Designing a minibinder against a histidine kinase

The target was a histidine kinase from the Terrabacteria group, possibly a single domain of it.

Target sequence: MKVRVETIADLNETEIVVRCPERDEEVERVVSALGFFEKAVMARKDGRTFRIPPADIYYFEAVDDKTYVCLRKDVCETTMRLYEIESLFRGSTFLRVNRNTIVDAAKIRSFKSALNGRMEARLENGEAIEISRAYVSALKLMLGGRGK

Starting binder sequence: NLEFSFKYKNERDLLESLDKILQEVIEELEEMIKSGDEEEKREAKELAREAKQAKKKVKKLLASPNVSEQDVQQVKLQAIIIMLDLAILMAKQ

Computed backbone of the complex, before any changes:
Amino acid sequence: MKVRVETIADLNETEIVVRCPERDEEVERVVSALGFFEKAVMARKDGRTFRIPPADIYYFEAVDDKTYVCLRKDVCETTMRLYEIESLFRGSTFLRVNRNTIVDAAKIRSFKSALNGRMEARLENGEAIEISRAYVSALKLMLGGRGK
Amino acid sequence: NLEFSFKYKNERDLLESLDKILQEVIEELEEMIKSGDEEEKREAKELAREAKQAKKKVKKLLASPNVSEQDVQQVKLQAIIIMLDLAILMAKQ
């Protein structure tokens, strides 16, 4: 594998380009390692792979063994599982709020009560996320809550 | 019955909103301490302690000339956890 660095004076940000004849497991491991190093999520949409900064992510949602990365207006797919996402973002504003959802608490605009002890979090893009009563204790453990 | 809204014009407005929200949470918990059974009183006292600690952090950040975005988001997260706990306590009634 060759590594080349080019200095281009008019770039607004550093780019990493992986040129490969085929997108095999070795290439996927390199791409994943770059995302982990930069604390970013690699996600796919329409056959293209994007590096998604954590600040752009509103929530992750697991549906039928797939994990979706939900942005302000877009949805992408990641190969990361929710437990891997929790590990990557430990100590951050990302919270697991029900069995299938990890939300960025920095994106929460409001809370309100819902039926049966559930809560609704309204996000800054207008979306609503259900917060399961059963997950409150787990959230406290992950964030150094009451048990510490 | 619970609804909280965060202001988000700038970090100072968010901190001021958190200070008000935490004060409301503390007042609600103090009412529960006066009227709850022994288990509810214990839980409400612990949560009130957590809310007062969070409010103290918010006041320190409001007094500071140099406030990082990370510190502000961490205290917002702490406040969210406290409000979730309050909602659970209120649902037990």
């Amino acid at each position: 594998m060759k590594v080349r660095v080019e200095t281009i004076a008019d770039l607004n940000e550093t780019e990493i380009v992986v040129r490969c004849p085929e997108r095999d497991e070795e290439v996927e491991r390199v791409v994943s390692a770059l995302g982990f190093f930069e604390k970013a999520v690699m996600a796919r949409k329409d056959g293209r792979t994007f590096r998604i900064p954590p600040a752009d992510i509103y929530y992750f949602e697991a549906v039928d063994d797939k994990t979706y990365v939900c942005l302000r207006k877009d949805v992408c797919e990641t190969t990361m599982r929710l437990y891997e996402i929790e590990s990557l973002f430990r100590g951050s504003t990302f919270l697991r709020v029900n069995r299938n959802t990890i939300v960025d608490a920095a994106k929460i605009r409001s809370f309100k009560s819902a039926l049966n002890g559930r809560m609704e979090a309204r996000l800054e893009n207008g979306e609503a996320i259900e917060i399961s009563r059963a997950y409150v204790s787990a959230l406290k453990l992950m964030l150094g809550g009451r048990g510490k | 019955n619970l609804e909280f809204s965060f202001k988000y014009k700038n970090e100072r407005d968010l901190l001021e909103s958190l200070d008000k929200i935490l004060q409301e949470v503390i007042e609600e918990l103090e009412e529960m301490i006066k009227s709850g059974d022994e288990e509810e009183k214990r839980e409400a006292k612990e949560l009130a302690r957590e809310a007062k600690q969070a409010k103290k952090k918010v006041k320190k950040l409001l007094a500071s000339p140099n406030v990082s975005e990370q510190d502000v988001q961490q205290v917002k997260l702490q406040a969210i956890i406290i409000m979730l706990d309050l909602a659970i306590l209120m649902a037990k009634q």

All structures and binding changes here were computed, and none was observed in an experiment.

We began with E46R+A87R, in the binder's second and third helices. The starting design had no reliable placement on the target, so neither old residue had known contacts. Once both arginines were in the sequence, predicted affinity was lower. This candidate could not be placed reliably either, which left the loss unexplained, and the starting design remained the current lead.

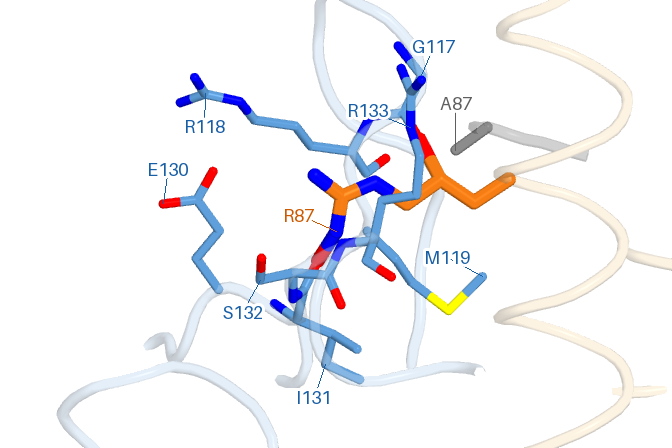
A87R is shown near target M119, I131 and R133, with the old side chain gray, the new one orange and target residues blue. These views use one predicted model apiece and draw its polar contacts as dashes; a bond that most other predictions lack is treated as absent in the text.

Next came L84I+I88F, both in the third helix and again without known contacts. Set against the current lead, this candidate was a stronger binder in the model, and it took over. A defined interface appeared, with binder I84 against target F111, I131 and V136, and binder F88 against target G117, M119, R133 and V136. The pair probably suited this largely nonpolar patch, where glycine leaves room for a ring.

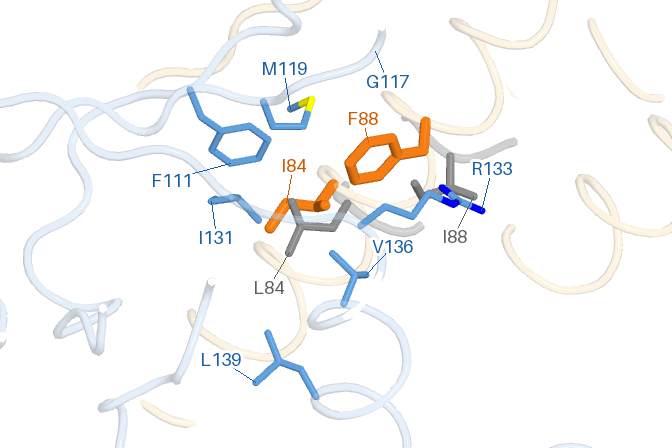
L84I+I88F is shown with target F111, G117, M119, I131, R133 and V136.

E3D+L77H changed a glutamate in the binder's first strand, which grazed target S110, F111 and K112, and a third-helix leucine resting on target L95. Owing to the pair, the modelled complex weakened sharply, and we kept the current lead. The binder lost its defined placement. A rigid, polar ring may have fitted poorly against L95, though the strand substitution could have contributed.

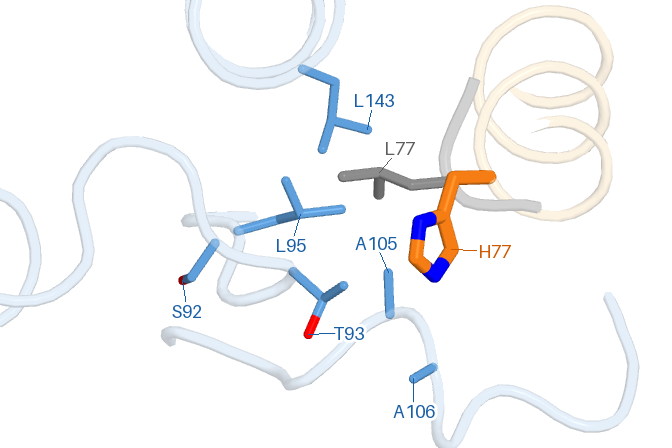
L77H is shown with target S92, T93, L95 and A105.

In F4D+L89Q, binder F4 had shared a backbone hydrogen bond with target F111, while L89, in the third helix, had no lasting contact. This candidate seemed, by prediction, to bind less strongly than the current lead and was set aside. Its position on the target was uncertain. Aspartate is poor at forming strands and may have disturbed the backbone pairing, while losing L89 may have unsettled the binder's own fold.

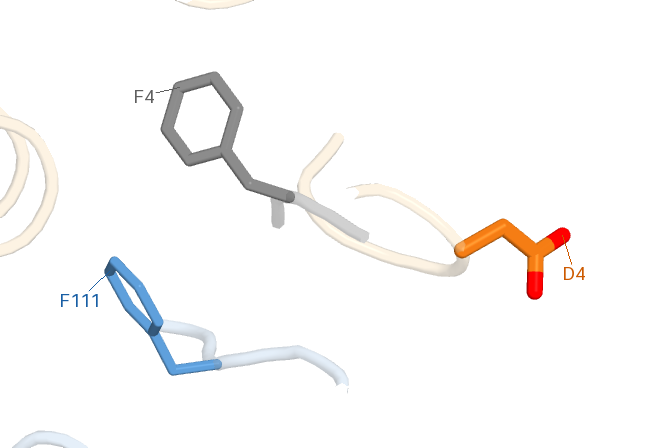
F4D is shown beside target F111, with the candidate overlaid on the earlier design's pose.

E50P+Q74L replaced two polar residues. In the second helix, E50 had made a salt bridge with target K140, and in the third, Q74 had hydrogen bonded to the backbone of target G91. The model's guess was that binding stayed about the same, so the current lead stood. Neither new residue kept a steady contact, suggesting that those two polar links added little at this stage.

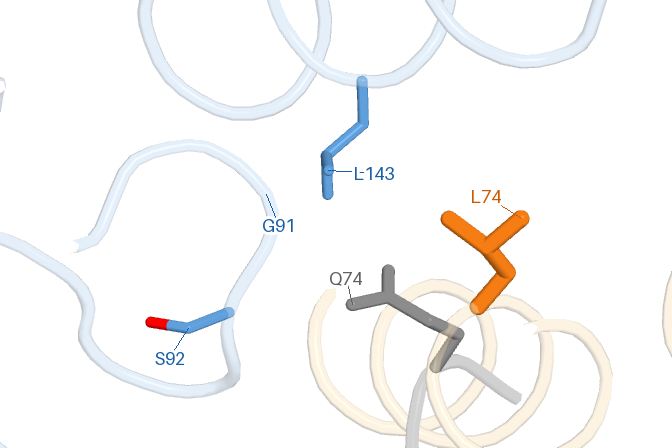
Q74L is shown with target G91, S92 and L143.

With E3F+L77Q we returned to the glutamate that brushed target S110 through K112 and the leucine on target L95. Once these substitutions were in, computed affinity fell, and neither was kept. No dependable placement emerged. Glutamine's shorter nonpolar stem may have covered L95 poorly, but again position 3 had changed too.

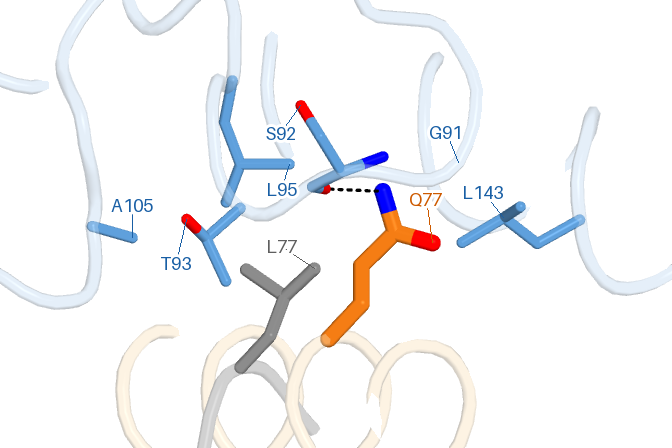
L77Q is shown with target S92, T93, L95 and A105.

I81L+F88Y made two conservative changes in the third helix. Binder I81 had lain against target L139, K140 and L143, and F88 against target G117, M119, R133 and V136. Beside the current lead, this candidate was a weaker predicted binder and was dropped. It had no trustworthy pose. Perhaps these sites were sensitive enough that a shifted branch or an added hydroxyl spoiled the fit.

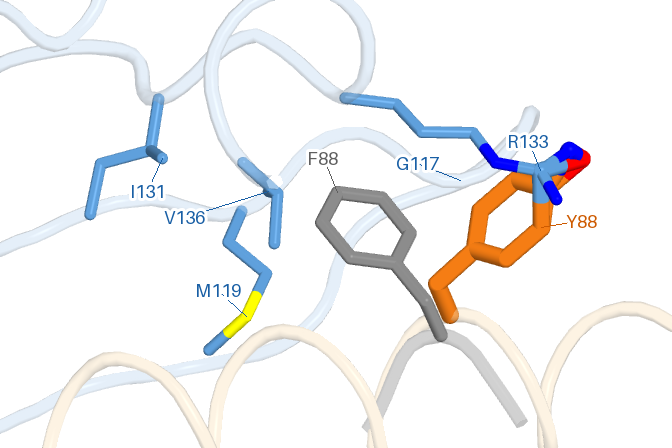
F88Y is shown with target G117, M119, I131, R133 and V136.

E50L+D85L removed two acids that each formed a salt bridge with target K140, with D85 also pressing against it from the third helix. With this pair the modelled complex strengthened, giving us a new current lead. Binder L50 met target L143, and binder L85 met target V136 and the K140 side chain. Binder L77, Q78 and I81 picked up target T93, L143 and L95 respectively, while I84 let go of target V136. This helical face of the target apparently rewarded nonpolar cover more than charge pairing.

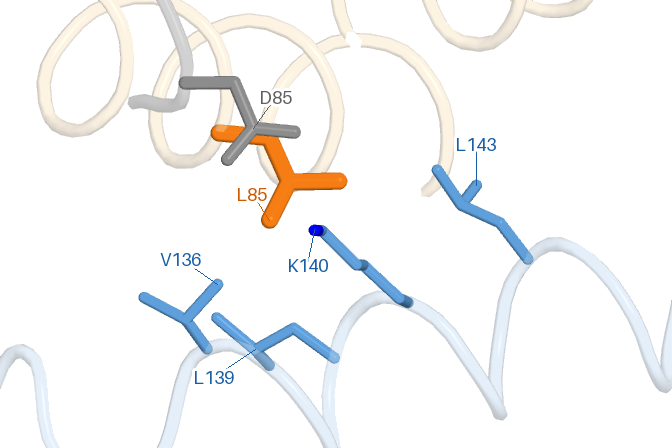
D85L is shown with target V136, L139, K140 and L143.

K76T+L77D altered neighbors in the third helix. K76 had leaned on target A106 and hydrogen bonded to its backbone, and L77 had covered target T93 and L95. The candidate appeared in the prediction to bind far less strongly than the current lead, which we retained. The placement became unreliable. Threonine probably could not reach as lysine had, and aspartate would have put a charge close to nonpolar L95.

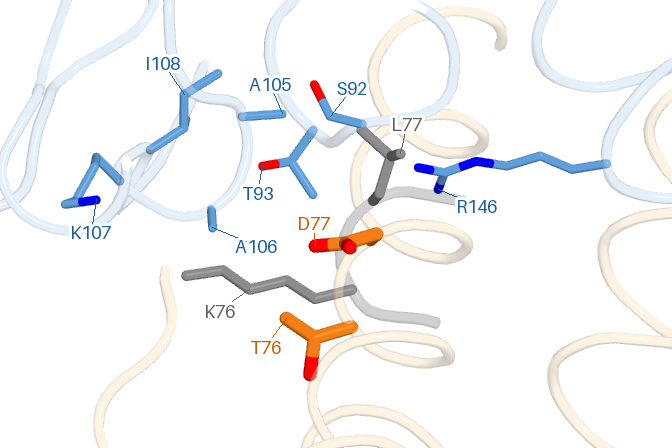
K76T+L77D is shown with target S92, T93, A105, A106 and I108.

In L2N+I81T, binder L2 had paired backbone to backbone with target S113, and I81 had sat among target L95, L139, M142 and L143. The computed verdict was much weaker binding, and the pair was discarded. N2 still hydrogen bonded to S113, but without that pairing, and T81 kept three partners but lost L95. Binder L77 gained target M142, and target L139 passed from binder I84 to L85. A smaller, polar threonine likely underfilled the pocket, and the strand may have suffered too.

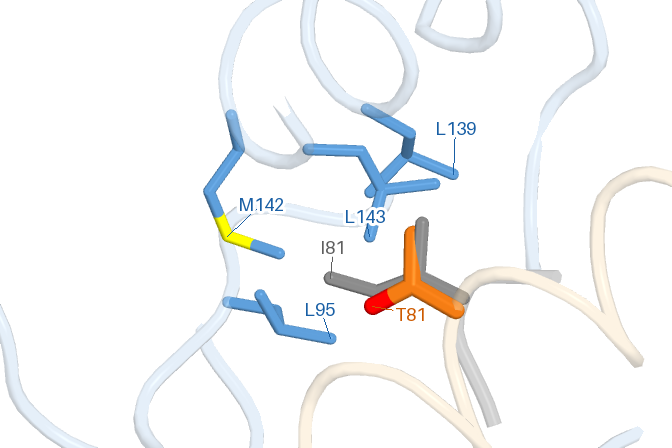
I81T is shown with target L95, L139, M142 and L143.

Q73D+I80V shortened two third-helix residues. Q73 had only skimmed target T93 and A106, and I80 had rested on target A105. Once both changes were made, predicted affinity rose, and this candidate became the current lead. D73 lay against T93, V80 reached target F111 as well as A105, and binder F6 gained target I108 and F111. Smaller side chains may have let helix and strand settle closer, even though binder K57 now approached the like charge of target K148.

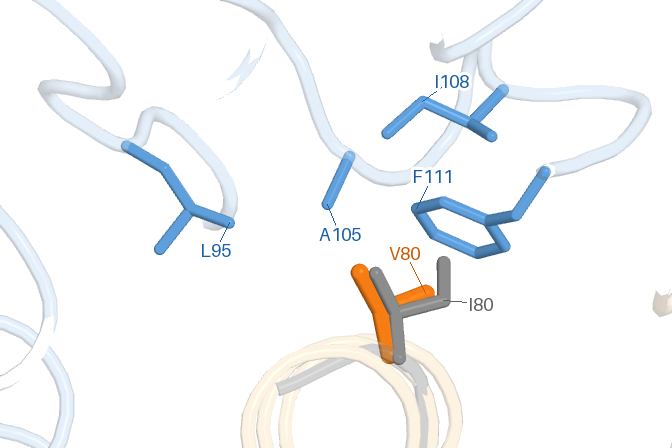
I80V is shown with target L95, A105, I108 and F111.

Then came F6E+I84L. In the strand, F6 had touched target I108, R109 and F111 and paired with the R109 backbone, while I84 had contacted target F111, M119, I131 and L139. Compared with the current lead, this was a far weaker binder in the model, and we left it behind. L84 kept all four partners, but E6 held none. The strand slipped by two residues, pairing binder L2 with target F111 and binder F4 with target R109, and binder E43 lost a salt bridge to target K140. This pointed to the ring at position 6 as a likely anchor, although the leucine was not tested separately.

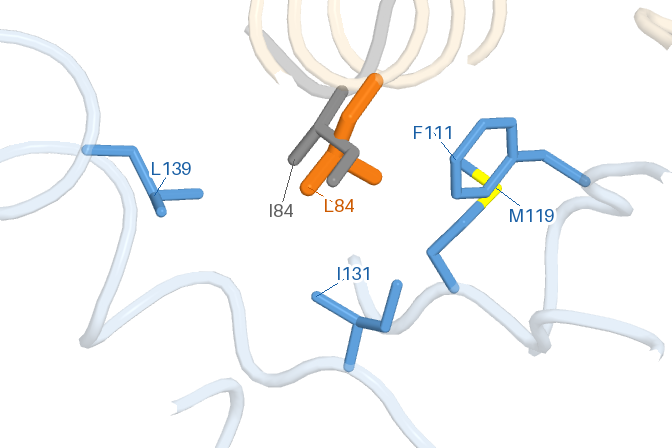
I84L is shown with target F111, M119, I131 and L139.

I81F+L85V changed the isoleucine on target L95, L139 and L143 and the leucine on target K140. Owing to these substitutions, the predicted complex weakened greatly, and the current lead was unchanged. No clear placement survived. Phenylalanine may have crowded the pocket, while valine is shorter than leucine and less comfortable in a helix.

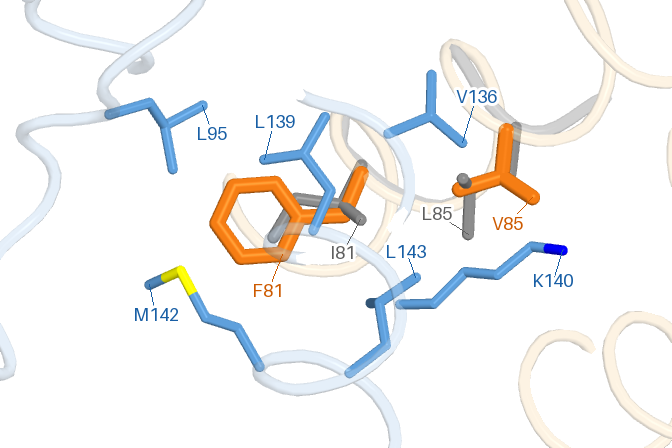
I81F+L85V is shown with target L95, V136, L139, K140 and L143.

K57H+I82Y replaced the second-helix lysine near target K148 and a third-helix isoleucine on target L143. It seemed from the model that this candidate bound less strongly than the current lead, so it was not kept. H57 made no steady contact, and Y82 still touched L143, but binder L50 and Q78 both lost that residue. The bulky ring may have displaced them, outweighing any relief from charge repulsion.

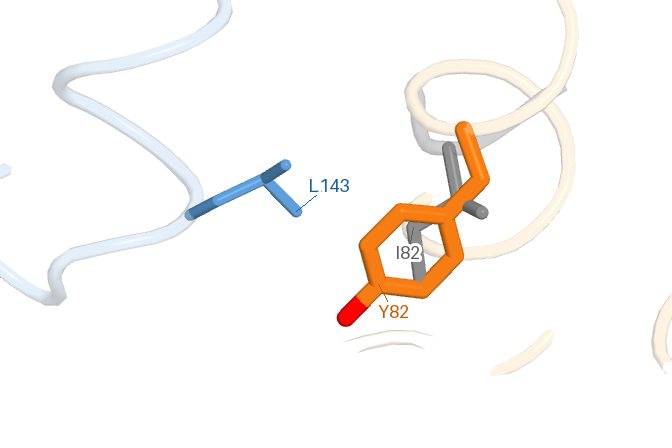
I82Y is shown with target L143.

L77K+M83I changed the leucine on target T93 and L95 and a third-helix methionine on target F111. The model's estimate was that binding strengthened greatly, and both substitutions were carried forward. I83 stayed on F111. K77 kept T93 and L95, added target A105 and hydrogen bonded to the backbone of target S92. Binder E43 lost its bridge to target K140, and binder K57 moved clear of target K148. Unlike histidine, glutamine or aspartate, lysine has a long nonpolar stem, which could plausibly pack as leucine had while its tip reached a backbone oxygen. I83 may share the credit.

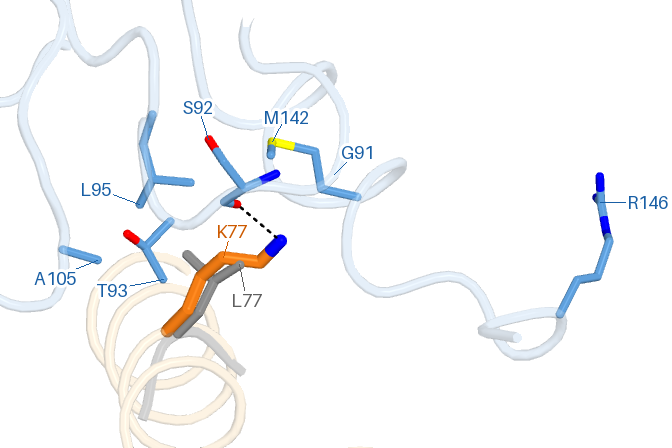
L77K is shown with target S92, T93, L95 and A105.

That candidate was the best overall, with a confidently modelled interface and far stronger predicted binding than the start. It carried E50L+Q73D+L77K+I80V+M83I+L84I+D85L+I88F.

Final binder sequence: NLEFSFKYKNERDLLESLDKILQEVIEELEEMIKSGDEEEKREAKELARLAKQAKKKVKKLLASPNVSEQDVDQVKKQAVIIIILLAFLMAKQ

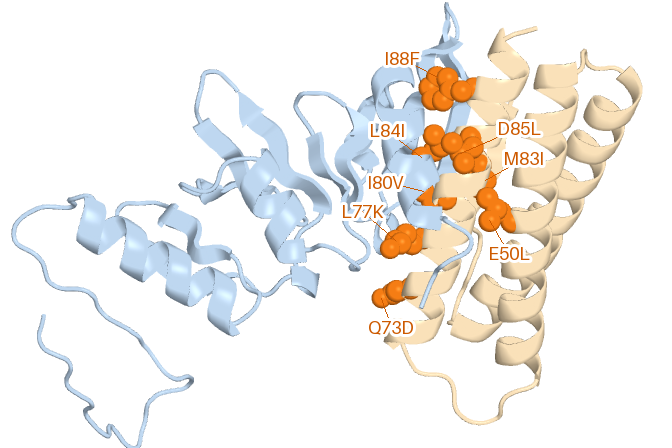
The final complex is shown with the target pale blue, the binder pale orange and side chains that differ from the start as orange spheres.

So what did this target want? The predictions favored a binder strand paired through positions 2, 4 and 6 with target S113, F111 and R109, with phenylalanine at 6. Beside it, they favored a closely fitted nonpolar helix face, with valine at 80, isoleucines at 83 and 84 around target F111, and phenylalanine at 88 by target M119. Isoleucines at binder 81 and 82 and leucines at 50 and 85 covered the target's surface from V136 to L143. Lysines at binder 76 and 77 combined packing with hydrogen bonds to the target's backbone, next to a short aspartate at 73.

Because substitutions came in pairs, the warnings remain inferences. The predictions disfavored acids at binder positions 4 and 6, shorter polar residues at 76 and 77, leucine, threonine or phenylalanine at 81, and tyrosine at 82 or 88. Around target K140, they preferred nonpolar packing to salt bridges.